Researcher: The target is a DUF4440 domain-containing protein from Sphingomonadales.

Target sequence: MKNFRFLGACSAAALLMAATPGDSIAQPADSKAEHTHEMHSPGAVLTAYRDALIALDLEAAGVNFAEDSSIFENGKPEGNWDNYAAQHLGPELGHFHSFTFPAYDVDLRQDGHYAFGEERYTYRIELHDGRIVEREGVATSVLRHGDDGWKIIVYHSSGRPPKRS

Starting minibinder: SEEEEEYFEEVFQKLAENLSPFLFLEFNLSLKEIEDILQKIYNAAEKEIKGLSEEEIIELMVKYAAEIAKERGIEVDKEELRKALRQ

Predicted structure:
């Protein structure tokens, strides 16, 4: 028996980096300004994560997470950010031509150094082969305010096909 | 023959790439799980007699994906799988 090697997965990280640098808003602020505003609010951290996904920027997505974060998707444990990025989100994003959130809403409650997020959204993915995926999603999160600002320590997201009304 | 083996490898790789985003998005699988599933399908297909057509490989992939969906309680439309594979 021969071992099968899935060549598409071998290139996923390289393809992701070559995917659009896309939505450069911007002026290149120095890196300090861009990241030190890791958002003095927990809501800004959650929307920065969304914006990084829209940009298909795995590195920018990861800065919003604590090193020891716990991530779950659709009831499945994904480990910390490093594991989730390497084993699921990174390879998955490599298939995306575009990723948008046509509807997005976030509610937060803060208690001291902790915040509790609830996100509700729709998202639309265009794959490189032209297929379109549209989903309704929700997420719940816990964020912690530490020495380097607010970070996500627990994140659980789920998505489902939209229902006909 | 060597030509038949190269054809099979090329077709299987193409079909695996077409199936992969469906497995990530609809089945919520990790890269490791996807590689494991694809290996099982590959082994099953390789044991068949020489000359499997692309359509026969597609049906084998549909069969295994549907079995995985059933095991995980995921509702799947086999025709949607076929469309994804034929991309």

Modeller: All structures and binding effects here come from computation, not measurement.

Researcher: Binder N18, in helix 1, makes a backbone hydrogen bond to target R131. Following N18Y, how does binding compare with the start?

Modeller: It is predicted to be far better, and this becomes the baseline. Y18 keeps the bond and also rests against R131, plausibly because a flat ring suits arginine's broad side chain. Elsewhere, binder N28 gains contacts with target E78 and H88, while binder Q13 loses its hold near the target's N-terminus.

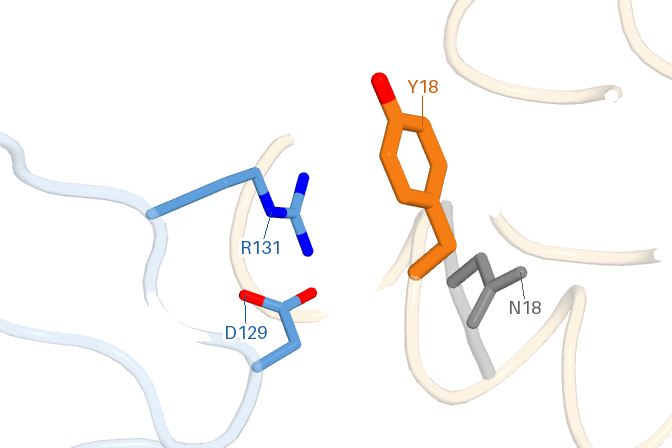
N18Y near target D129 and R131, with the old side chain gray, the new one orange and target residues blue. Only one of the repeated predictions is pictured each time, with dashes for its possible hydrogen bonds; a bond that most other predictions lack is treated as absent in the text.

Researcher: Binder loop residue L29 grazes target K76 and H88, and N43 in helix 2 touches target M1. Does L29M/N43L make the binder less effective?

Modeller: No, it is predicted to be about equally effective, so the baseline stays. M29 is just as peripheral, and L43 loses the M1 contact, which seems dispensable.

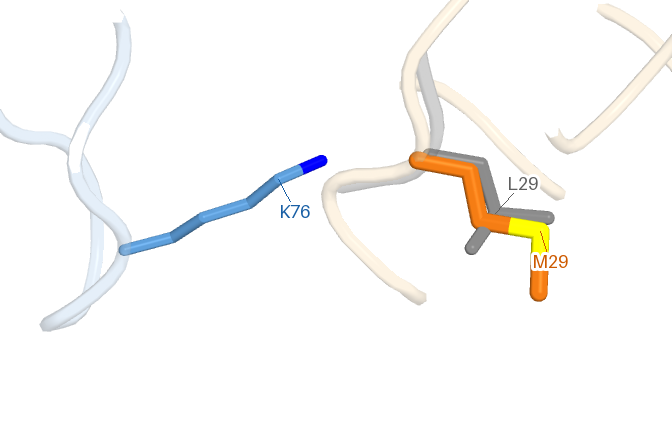
L29M beside target K76.

Researcher: Binder loop residue N28 hydrogen-bonds to target E78 and the backbone of E73, lies against E73 and H88, and bonds through its own backbone to K76. What happens with N28H/N43A, which also replaces the residue touching target M1?

Modeller: Predicted binding gets far weaker. H28 touches target N74 and keeps the K76 bond but loses the others, while A43 leaves M1. Losing M1 was tolerated before, so I suspect the lost asparagine bonds, though the edits aren't separated.

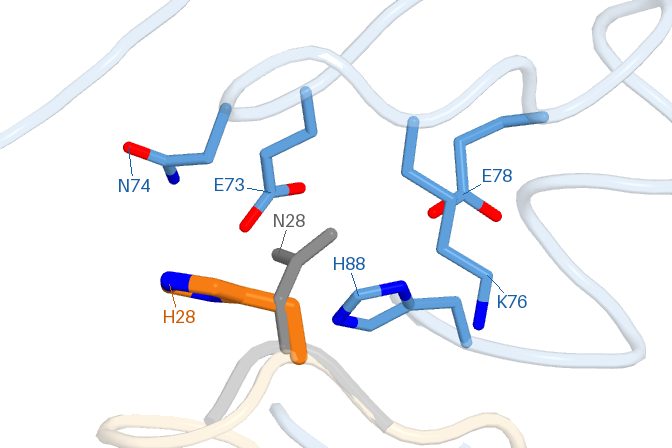
N28H among target E73, N74, K76, E78 and H88.

Researcher: Binder L25, in helix 1, nestles against target E92, F96, I125 and V133. How does L25F compare with the baseline?

Modeller: It is predicted to bind far worse, and no reliable bound arrangement emerges. This largely hydrophobic pocket may be too tight for a rigid aromatic ring.

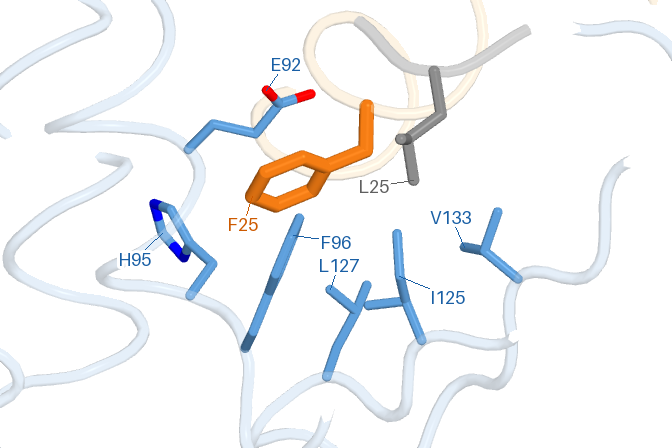
L25F with target E92, F96, I125, L127 and V133.

Researcher: Binder N28 has its bonds to target E73, K76 and E78, and E35 in helix 2 touches target L7. Does N28W/E35N make the binder less effective?

Modeller: Yes, far less effective in the prediction. W28 lies against target E73 and N74 but keeps only the K76 bond, and N35 merely skims target F6, L7 and G8. Binder F24 also loses target P91 and H95. Either edit could contribute, but rings at 28 seem poor substitutes for a small hydrogen-bonding amide.

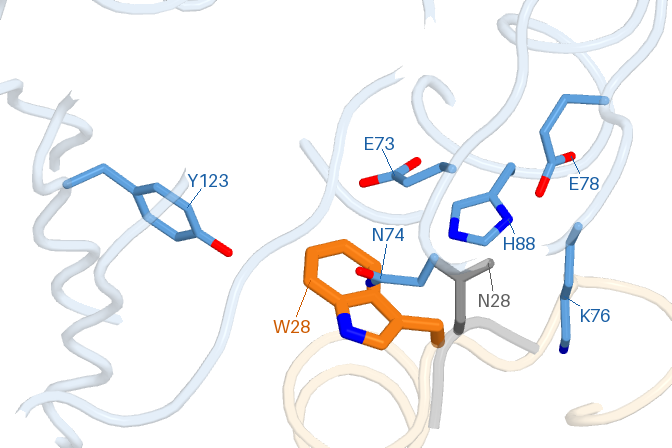
N28W among target E73, N74, K76, E78 and H88.

Researcher: Binder E26, in helix 1, forms a salt bridge with target R135. What happens with E26N?

Modeller: Predicted binding is roughly unchanged, so the edit isn't kept. N26 hydrogen-bonds to R135, suggesting that a neutral polar partner can stand in for the charge.

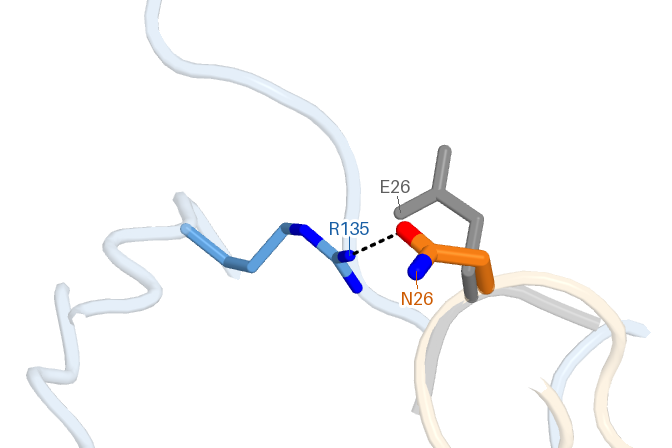
E26N beside target R135.

Researcher: Binder E17, in helix 1, only brushes target H95 and R131. How does E17A compare?

Modeller: It is predicted to bind far worse, with no dependable placement on the target. Such faint contacts don't explain so large a loss.

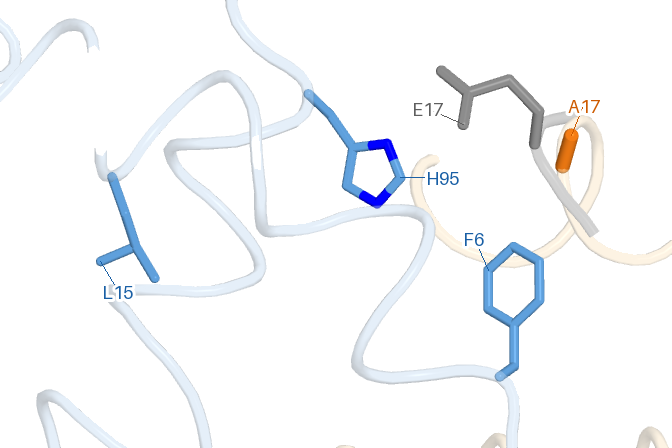
E17A with target F6, L15 and H95.

Researcher: Binder L25 occupies the pocket by target F96, and K32 in helix 2 leans on target Q87. Does L25I/K32E make the binder less effective?

Modeller: No, it is predicted to be more effective, and both edits join N18Y in the baseline. I25 still meets target E92, F96, I125 and V133, while E32 makes a backbone hydrogen bond to target Q87. Binder F24 and N28 gain hydrogen bonds to target H88 and N74, respectively. The region may seat more snugly, but neither edit can be credited alone.

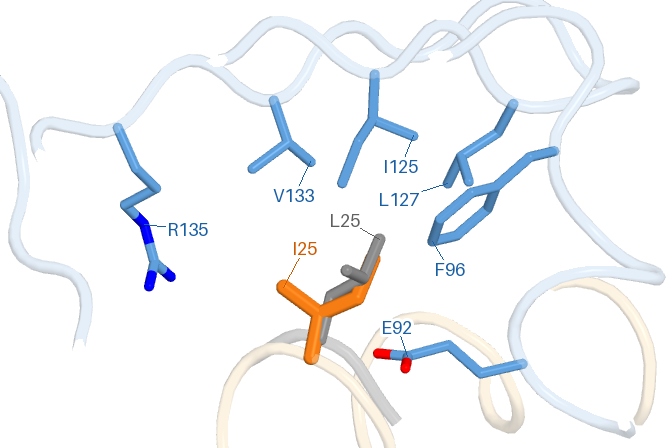
L25I with target E92, F96, I125, L127 and V133.

Researcher: Binder S20, in helix 1, grazes target H95, and L38 in helix 2 rests on target F4. What happens with S20A/L38F?

Modeller: Predicted binding gets weaker, so we keep the baseline. A20 still skims H95, while F38 has no lasting target contact. Losing that hydrophobic contact or the serine hydroxyl could be responsible.

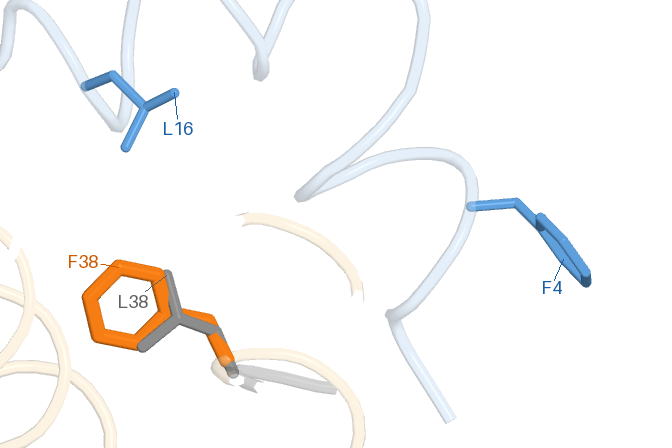
L38F near target F4 and L16.

Researcher: Binder Y7, in helix 1, makes no consistent target contact. How does Y7F compare?

Modeller: It is predicted to bind comparably and isn't kept. F7 also stays clear of the target, so the hydroxyl probably matters little to the interface.

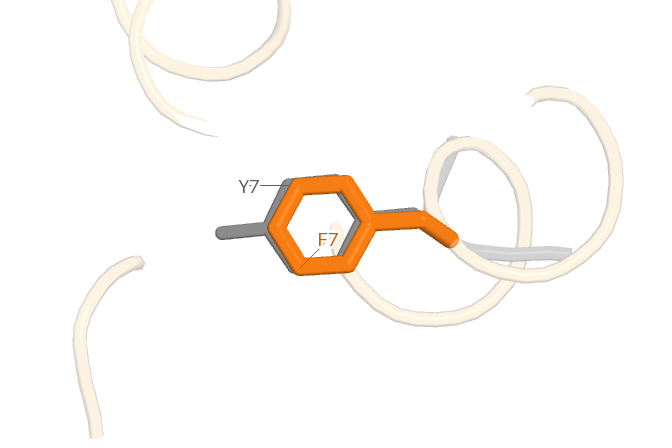
Y7F, with no target residue close enough to draw.

Researcher: Binder F12, in helix 1, touches target F4, and binder E26 pairs with target R135. Does F12M/E26D make the binder less effective?

Modeller: No, the prediction is about level, and the baseline stands. M12 still touches F4, and D26 keeps the salt bridge. Each apparently preserves the relevant chemistry, hydrophobic at 12 and acidic at 26.

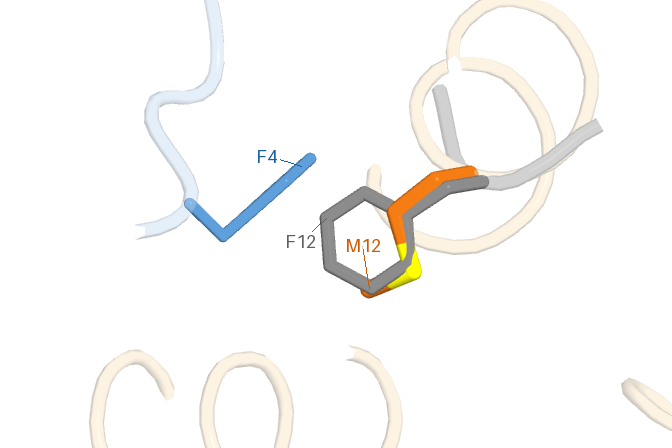
F12M beside target F4.

Researcher: Binder K40, in helix 2, has no regular partner on the target. What happens with K40E?

Modeller: Very little in the prediction, so it isn't adopted. E40 has no partner either. A salt bridge appears between binder D36 and target R5 without evident benefit.

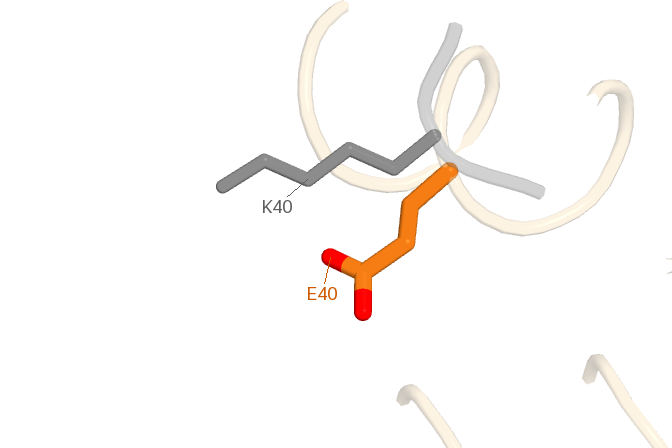
K40E, with no target residue within drawing range.

Researcher: Binder F12 and L38 both touch target F4. How does F12M/L38F compare?

Modeller: It is predicted to bind comparably, leaving the baseline in place. M12 keeps F4, and F38 now reaches target F4 and F6, although binder E26 loses its salt bridge. Phenylalanine at 38 can thus be tolerated, so the loss with S20A/L38F may reflect S20A or the combination.

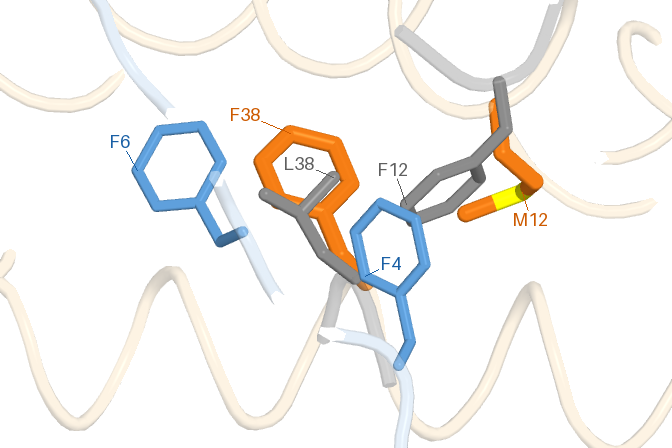
F12M and L38F with target F4 and F6.

Researcher: Binder E35 lies at the fringe of target F4 and A9. Does E35T make the binder less effective?

Modeller: No, it is predicted to be about as effective, and isn't kept. The pose shifts: T35 meets target A12, and binder Q13 and L38 reach target L15 and L16, respectively, while binder F12 loses target F4. The target's N-terminal segment seems to allow alternative arrangements.

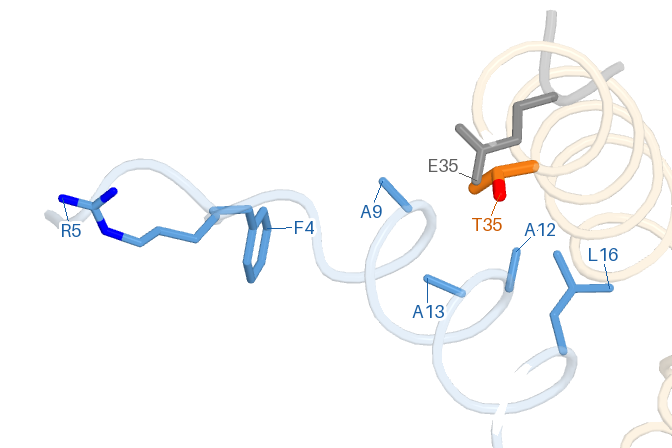
E35T with target F4, A9, A12 and L16.

Researcher: Binder N43 touches target M1. What happens with N43Q?

Modeller: Predicted binding is essentially unchanged, and the baseline remains. Q43 leaves M1, and binder Q39 lets go of target F4, again suggesting that this edge contributes little.

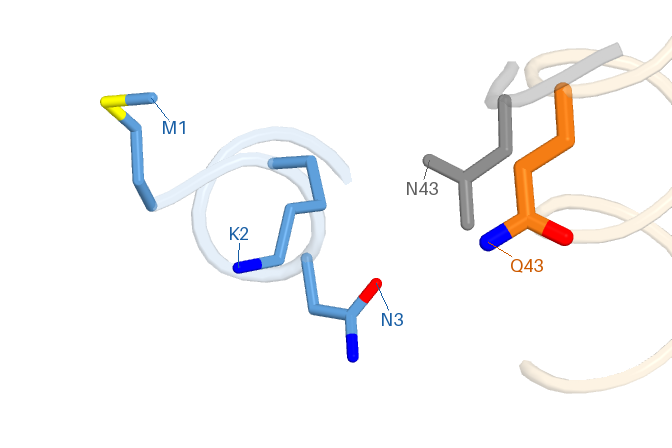
N43Q near target M1, K2 and N3.

Researcher: In this baseline, binder E17 lightly brushes target H95, H128, D129 and R131. How does E17Y compare?

Modeller: It is predicted to bind worse and is dropped, although Y17 settles against D129. Both alanine and tyrosine remove a negative charge near R131, which might matter, but no salt bridge supports that inference.

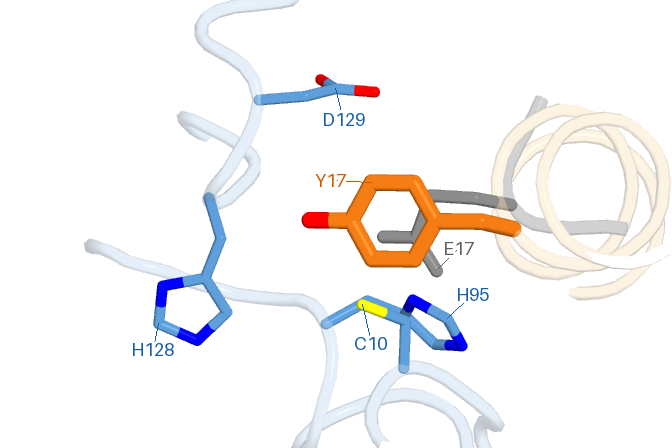
E17Y near target H95, H128 and D129.

Researcher: Binder Q13, in helix 1, grazes target L7. Binder Q39, in helix 2, hydrogen-bonds to the backbone of target K2 and F4 and touches N3 and F4. Does Q13I/Q39M make the binder less effective?

Modeller: Yes, less effective by prediction. I13 skims target L15, M39 moves to target A9, and binder F12 loses target F4. Methionine cannot reproduce the amide's bonds, a possible cause, though the edits aren't separated.

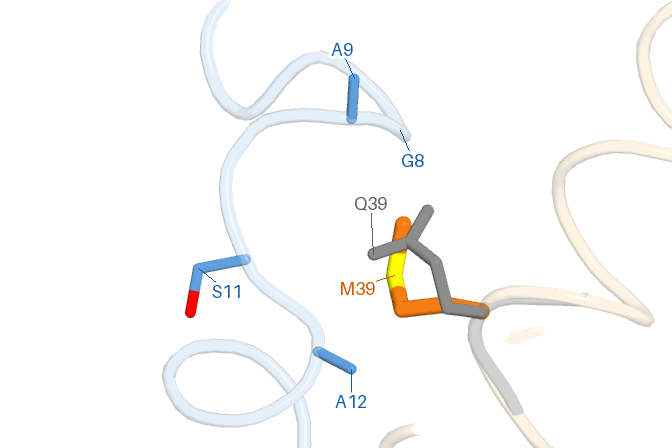
Q39M near target G8, A9, S11 and A12, with the old binder overlaid on the new pose.

Researcher: Which design is best overall?

Modeller: N18Y/L25I/K32E, predicted to bind far better than the start, with a confidently modelled interface.

Final sequence: SEEEEEYFEEVFQKLAEYLSPFLFIEFNLSLEEIEDILQKIYNAAEKEIKGLSEEEIIELMVKYAAEIAKERGIEVDKEELRKALRQ

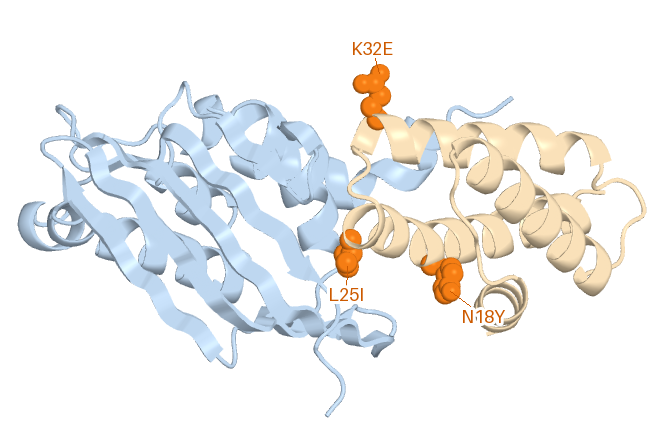
The final complex, target pale blue and binder pale orange, with side chains changed from the start as orange spheres.

Researcher: What does this target want from a binder?

Modeller: The predictions favor tyrosine at binder position 18 against target R131, and a branched aliphatic residue at 25 in the pocket by target F96, I125 and V133. They favor asparagine at 28, hydrogen-bonding around target E73 and N74, and glutamate at 17 for unclear reasons. Glutamate at 32 is supported only together with I25.

Binder P21, F24 and L31 cover the target's helical surface from Q87 to H95, and binder E33 pairs with target K76, though none was varied. Position 26 accepts an acid or asparagine facing target R135. Near target F4, the best design has hydrophobic residues at 12 and 38 and glutamine at 39, but those contacts are more changeable.

The predictions argue against phenylalanine at 25 and alanine or tyrosine at 17. From paired edits only, they also caution against rings at 28, S20A/L38F and Q13I/Q39M.